Researcher: The target is a PAS domain S-box-containing protein from Bacteroidota.

Target sequence: MYFNLSPKSSTDTFSNLGLIHPLMIGNEFATPPIQLSEESQSDYEIICKYALKQKWTQWIDFKSYLKENTNTVVITDTRQIIRFASAGFERMTGYSTDFARGKSPKILQGKDTEPEVRANIREAIQKRQMIDAVLTNYRKNGEPYLCKVTIYPMFNKTEKLVNFLALESEVSE

Starting minibinder sequence: PPLFASDPDDRYMYRVAKNMSDRDFDRLLALQKRRDPDFFKRDADLFDDEEEEGDPAILSDAELEEISEAVLRRFRGGRR

Computed backbone of the complex, before any changes:
Amino acid sequence: MYFNLSPKSSTDTFSNLGLIHPLMIGNEFATPPIQLSEESQSDYEIICKYALKQKWTQWIDFKSYLKENTNTVVITDTRQIIRFASAGFERMTGYSTDFARGKSPKILQGKDTEPEVRANIREAIQKRQMIDAVLTNYRKNGEPYLCKVTIYPMFNKTEKLVNFLALESEVSE
Amino acid sequence: PPLFASDPDDRYMYRVAKNMSDRDFDRLLALQKRRDPDFFKRDADLFDDEEEEGDPAILSDAELEEISEAVLRRFRGGRR
């Protein structure tokens, strides 16, 4: 325990999960803790559980990302089947997260989804490489929108691929 | 990543991902299951189900208890 870090906060994710928090590492001028909505905090905690169970060797500033309620996190298995989608998914797509679980993200594509972008995404997934892309997706009601997606292959401690992680948000043309 | 990362929880998880060994994860998960068997079951439909128990202890019980007490204080399942 570092001297700056004696107290714990009940809003601390790691207190909520019962994890060690070695924080308060050294810098009293660090950025203030982010307060997420109850919904986004629940999503963040599930993402943390995924990282622990799957033994991810990578992390992302998910709390900063989920601070914007229009930002969406999607976790798939290695076959690209959706296992988790944060609450922003329904706001963006119109599909409930319960419906999306067990589905391929291809359910969001449609007639004007850019074939070259789809091919680039497929290639990155096959090569287990990160990709940034913008593609035309379709909401449940059929309305097109531009989706900025960043897909990370997630590996465990024995260098085995265990998940794909997508950060998604709607962008303007 | 540590000092500019905007949230302490993300800085911690970055260090977990970087620094914990495969064995450290196994021990933490096994201990978590003993102390709160429902921890992952509360969200079980979200996880791959191939996980089963293994229990080759390499850390002493005292070492596990020390790590575990600090970890479980933070890893308590949500009540919020």

Modeller: Every structure and effect on binding here is a computed estimate, presumably reasonable but never measured.

Researcher: What happens when the binder takes Arg74Ile and Phe75Leu together?

Modeller: Both sit in helix 4, where Arg74 grazes target Met1 and Phe75 rests on target Leu52. Predicted binding is stronger, and this becomes the baseline. The binder shifts: Ile74 lies against target Tyr44 and makes a backbone hydrogen bond to target Gln41, while Leu75 meets target Glu45 and Cys48. Branched hydrophobic side chains may fit this target helix better, though neither swap can be credited alone.

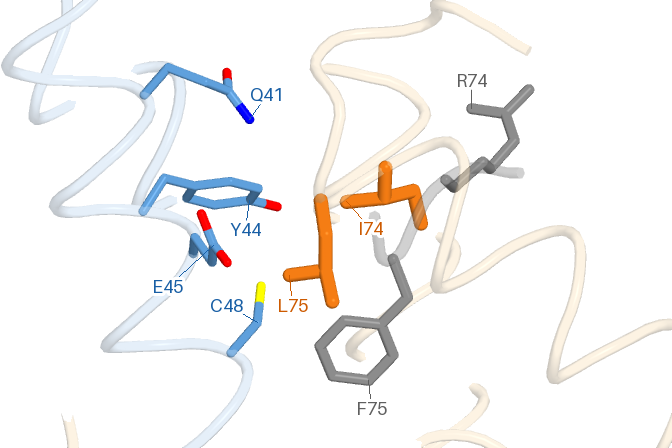
Arg74Ile and Phe75Leu near target Gln41, Tyr44, Glu45 and Cys48, with old side chains gray, new ones orange and target residues blue. These views use one predicted model apiece and draw its polar contacts as dashes; the text counts only contacts that most of the models share.

Researcher: What about Glu52Ala?

Modeller: Binder Glu52, in a loop, only brushes target Thr158. Predicted binding is about the same, so the baseline stays. Alanine has no lasting target contact, which suggests this position contributes little to the interface.

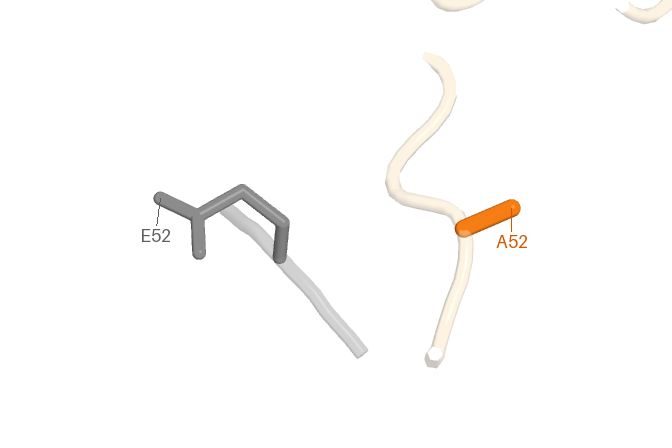
Glu52Ala, with no target residue near enough to be drawn.

Researcher: How does Asp43Tyr fare?

Modeller: Asp43, in binder helix 3, touches target Ile46 and forms a salt bridge with target Lys49. The swap brings a large predicted gain and is carried forward. Tyr43 keeps the Ile46 contact without the salt bridge, and the pose moves again, bringing binder Leu3 onto target Ile60 and binder Pro8 onto target Pro32. An aromatic ring probably suits the nonpolar isoleucine better than a carboxylate does, though the repositioning may also contribute.

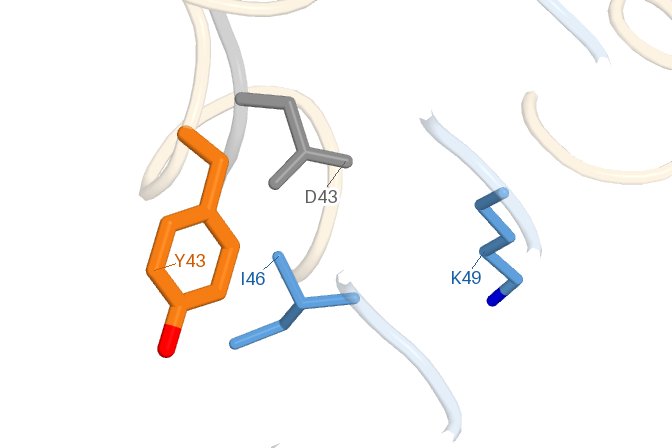
Asp43Tyr beside target Ile46 and Lys49.

Researcher: And Pro2Leu, near the binder's N-terminus?

Modeller: Pro2 has no regular partner on the target. The prediction is essentially unchanged, and the baseline keeps proline. Leucine only skims target Phe3 and Trp59, presumably burying too little surface to matter.

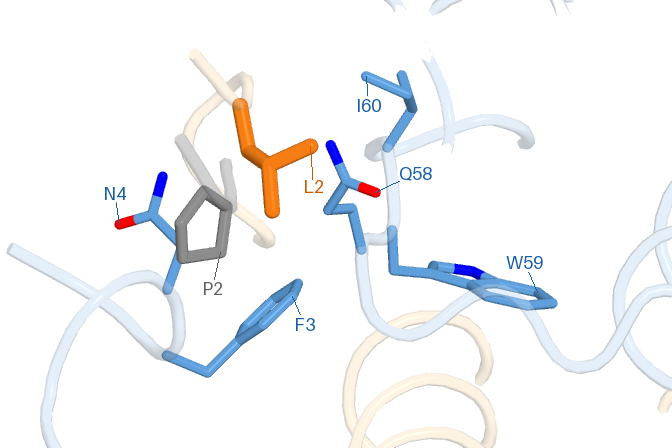
Pro2Leu with target Phe3, Asn4, Gln58, Trp59 and Ile60.

Researcher: What comes of pairing Ser6His with Asp49Glu?

Modeller: Both are in binder loops. Ser6 hydrogen-bonds to target Asp61 through its backbone and side chain, and Asp49 forms a salt bridge with target Lys53. There is no clear predicted gain or loss, so neither is kept. His6 retains the backbone bond, while Glu49 pairs with target Lys53 and Arg83. Preserving that backbone bond and the negative charge may explain the tolerance.

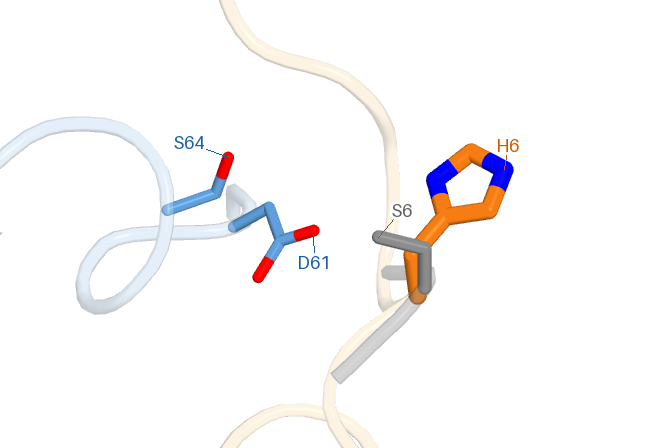
Ser6His next to target Asp61 and Ser64.

Researcher: What do Leu29Asp and Gly77Lys do?

Modeller: Leu29, in binder helix 2, leans on target Lys53, and Gly77, in the binder's tail, lightly touches target Gln35 and Gln41. Predicted binding is weaker, so the baseline stands. Asp29 forms a salt bridge with Lys53, but Lys77 lands near the equally positive target Lys63. That repulsion or the removal of leucine's hydrophobic surface could be responsible; this step does not separate them.

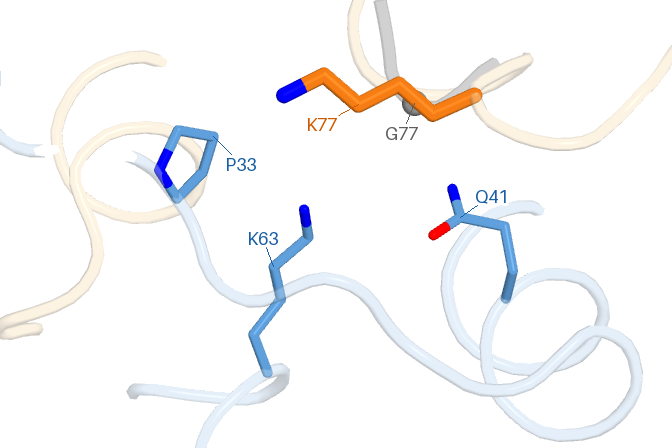
Gly77Lys with target Pro33, Gln41 and Lys63.

Researcher: How about Asp7Ser with Ser21Gly?

Modeller: Both are binder loop positions. Asp7 sits against target Pro33 and Lys63 and hydrogen-bonds to the backbone of target Ile34, while Ser21 hardly reaches target Lys157. The pair gives a predicted loss and is dropped. Ser7 bonds to target Asp61 instead, Gly21 has no stable contact, and binder Pro8 and Asp9 come off target Pro32 and Pro33, respectively. Glycine may loosen the link between the binder's first two helices, but the cost cannot be assigned to either swap from this step.

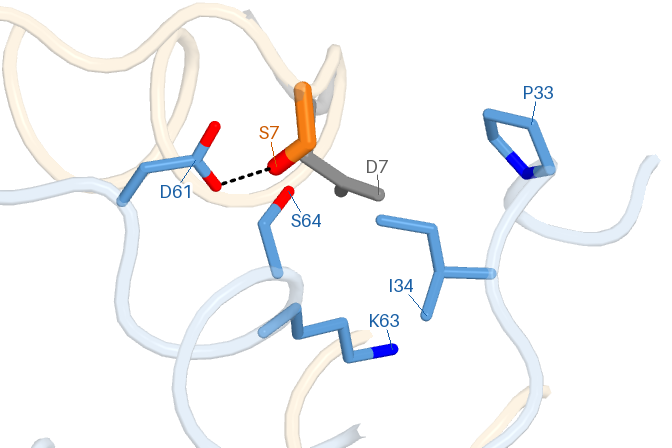
Asp7Ser among target Pro33, Ile34, Asp61, Lys63 and Ser64.

Researcher: What is the effect of Phe39Asp?

Modeller: Phe39, in binder helix 3, spreads across target Glu45, Ile46 and Lys49. Predicted binding is far weaker, and phenylalanine stays. Asp39 makes a salt bridge with Lys49, but it loses the Ile46 contact and puts a negative charge beside Glu45. This patch seems to favor a broad nonpolar group covering the isoleucine and the hydrocarbon stems of its charged neighbors.

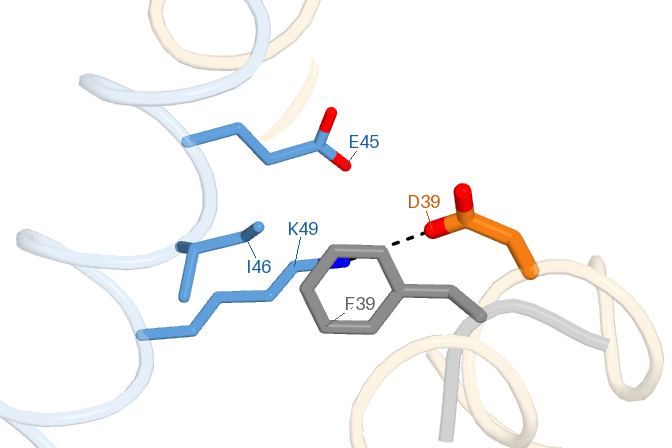
Phe39Asp facing target Glu45, Ile46 and Lys49.

Researcher: What if Pro2Leu is combined with Phe25Ile?

Modeller: Pro2 has no persistent target contact, and Phe25, in binder helix 2, lies against target Leu52 and Lys55. This is a predicted gain, and both swaps enter the baseline. Leu2 finds no steady partner, and Ile25 touches the same residues as phenylalanine. Nearby, binder Asp22 gains a salt bridge with target Lys157, and binder Leu29 reaches target Lys49. Since Pro2Leu alone is neutral on the same baseline, Phe25Ile is the likelier cause, perhaps because a smaller side chain lets helix 2 settle better.

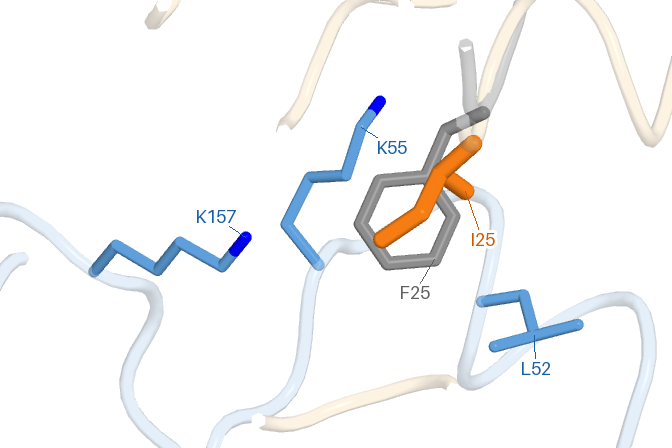
Phe25Ile with target Leu52, Lys55 and Lys157.

Researcher: Where does Asp9Glu lead?

Modeller: Asp9, in binder helix 1, touches target Pro33 and forms a salt bridge with target Lys63. Predicted binding holds level, and aspartate remains. Glutamate preserves both interactions, so the position apparently accepts either length of acid.

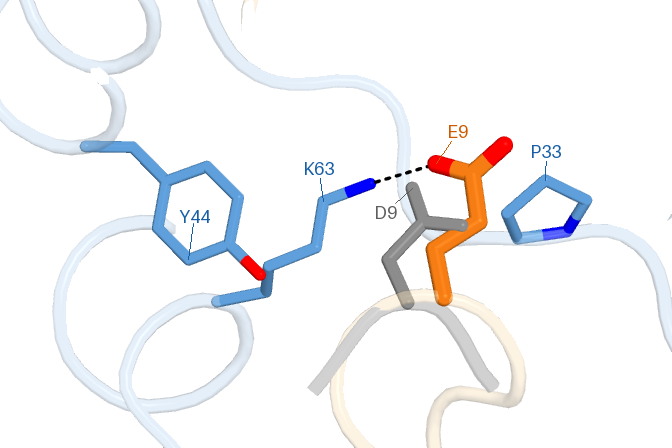
Asp9Glu near target Pro33, Tyr44 and Lys63.

Researcher: And Leu29Trp together with Leu75Gln?

Modeller: Binder Leu29 now contacts target Lys49, Leu52 and Lys53, while binder Leu75 nestles among target Tyr44, Glu45, Cys48 and Lys49. The predicted loss is large, so both leucines stay. Trp29 keeps the lysines but loses Leu52, and Gln75 hydrogen-bonds to Lys49 but loses Tyr44. Tryptophan may be too bulky, or glutamine too polar for its site, and either or both could account for the result.

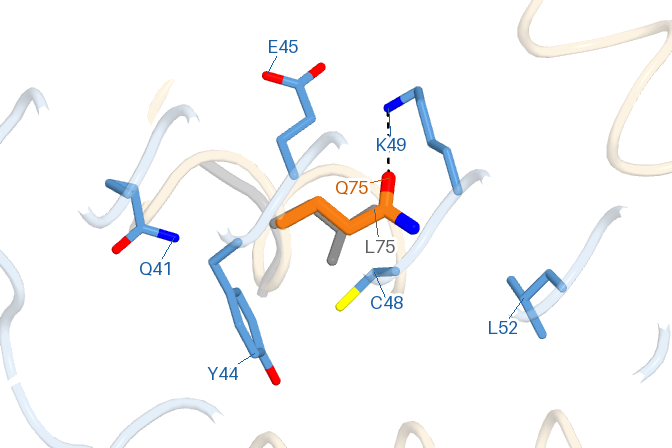
Leu75Gln among target Gln41, Tyr44, Glu45, Cys48, Lys49 and Leu52.

Researcher: How do Ala5Gln and Phe47Arg compare with the baseline?

Modeller: Ala5, in the binder's opening loop, touches target Asp61, and Phe47, in helix 3, rests on target Lys49, Tyr50 and Lys53. Predicted binding comes out weaker, and neither is adopted. Gln5 merely grazes target Trp59 and Asp61, and Arg47 scarcely reaches Lys53. A positive side chain is plausibly a poor substitute for a ring between two lysines, although both positions lose packing and may share the cost.

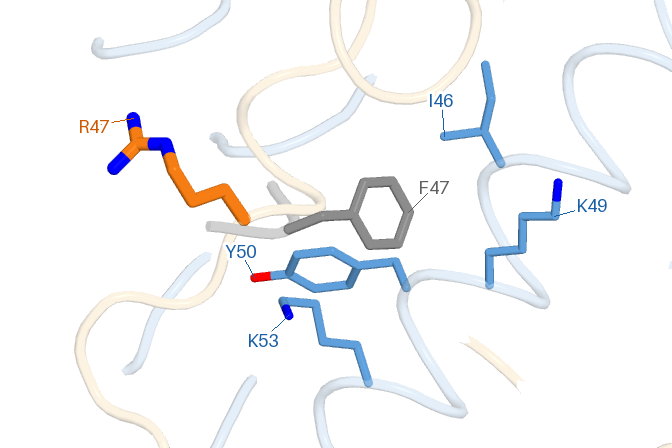
Phe47Arg beside target Ile46, Lys49, Tyr50 and Lys53.

Researcher: What does Asp10Glu do?

Modeller: Asp10, in binder helix 1, hydrogen-bonds to target Tyr44 and Trp59 and to the backbone of target Phe62 and Lys63, despite lying near target Asp61. Little changes in predicted binding, so the baseline is retained. Glu10 makes the same hydrogen bonds, suggesting that the carboxylate matters more than the length of its stem.

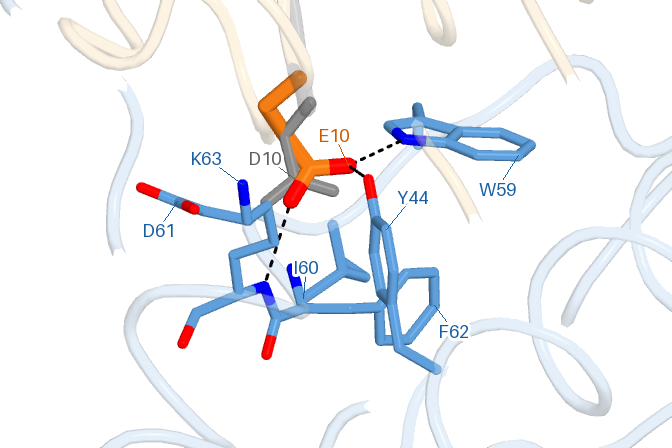
Asp10Glu with target Tyr44, Trp59, Asp61, Phe62 and Lys63.

Researcher: What about Asp7Ser by itself?

Modeller: Binder Asp7 here contacts target Pro33, Ile34 and Lys63, with its hydrogen bond to the Ile34 backbone. Predicted binding is about equal, and the swap is not kept. Ser7 again bonds to target Asp61, which may compensate for what it gives up. This points to Ser21Gly, or the combination, as the source of the earlier predicted loss, though the baseline differs between the two steps.

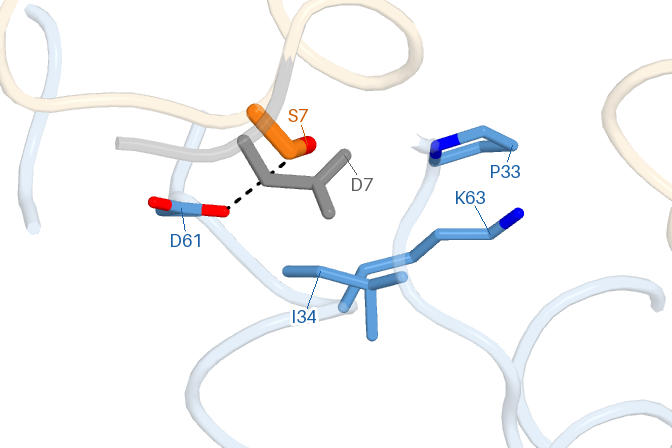
Asp7Ser near target Pro33, Ile34, Asp61 and Lys63.

Researcher: How does Glu66Tyr turn out?

Modeller: Glu66, in binder helix 4, lies against target Phe14 and Pro22. The step is neutral for predicted binding, leaving glutamate in place. Tyrosine keeps Phe14 and trades the Pro22 contact for a hydrogen bond to target His21, possibly an even exchange.

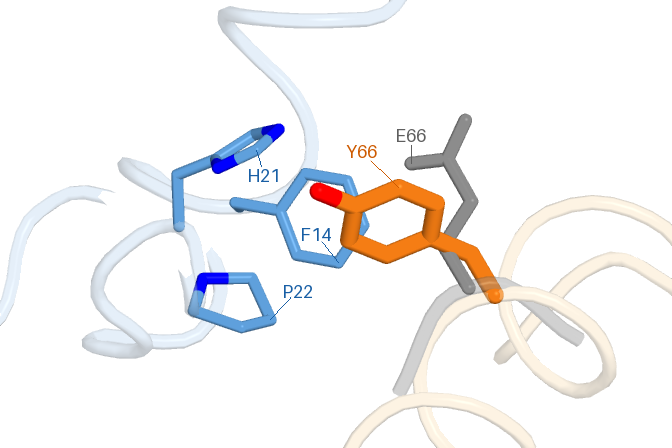
Glu66Tyr with target Phe14, His21 and Pro22.

Researcher: Which design is best overall?

Modeller: It is the one carrying Pro2Leu, Phe25Ile, Asp43Tyr, Arg74Ile and Phe75Leu. Its predicted binding is far stronger than the starting design's, and its interface is modelled with confidence.

Its sequence is: PLLFASDPDDRYMYRVAKNMSDRDIDRLLALQKRRDPDFFKRYADLFDDEEEEGDPAILSDAELEEISEAVLRILRGGRR

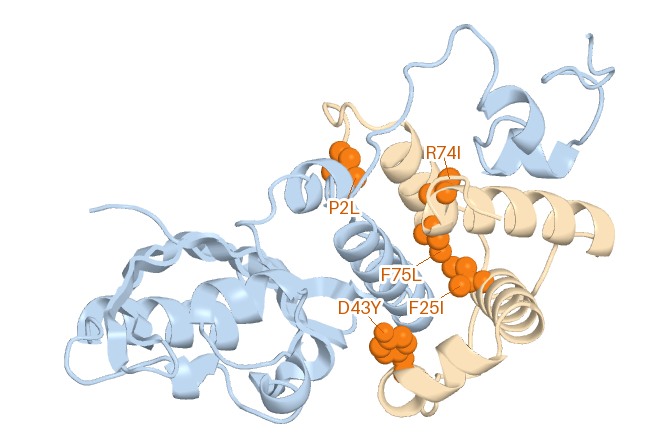
The whole final complex, with the target pale blue, the binder pale orange and side chains that differ from the start as orange spheres.

Researcher: So what does this target want from a binder?

Modeller: The predictions favor hydrophobic cover along the target helix running from Gln41 to Lys53. On the binder, that means aromatic rings at 39 and 43 over target Ile46, and probably at 47 against target Tyr50 and the nearby lysines. It also means branched aliphatic side chains at binder 25 and 29 by target Leu52, and at binder 74 and 75 near target Gln41, Tyr44 and Cys48. The evidence is cleanest for 39 and 43, since the others change only in pairs.

Polar contacts complete the modelled interface. A carboxylate at binder 10 bonds to target Tyr44, Trp59 and nearby backbone, and another at binder 9 pairs with target Lys63, with either acid tolerated at each. Binder positions 2, 52 and 66 appear indifferent to the swaps tried.

The predictions argue most clearly against aspartate at binder 39 or 43, where a salt bridge to target Lys49 does not make up for a missing ring. More tentatively, they disfavor charge or great bulk at binder 29, a polar side chain at 75, glycine at 21, and positive charges at 47 or 77, next to the target's lysines.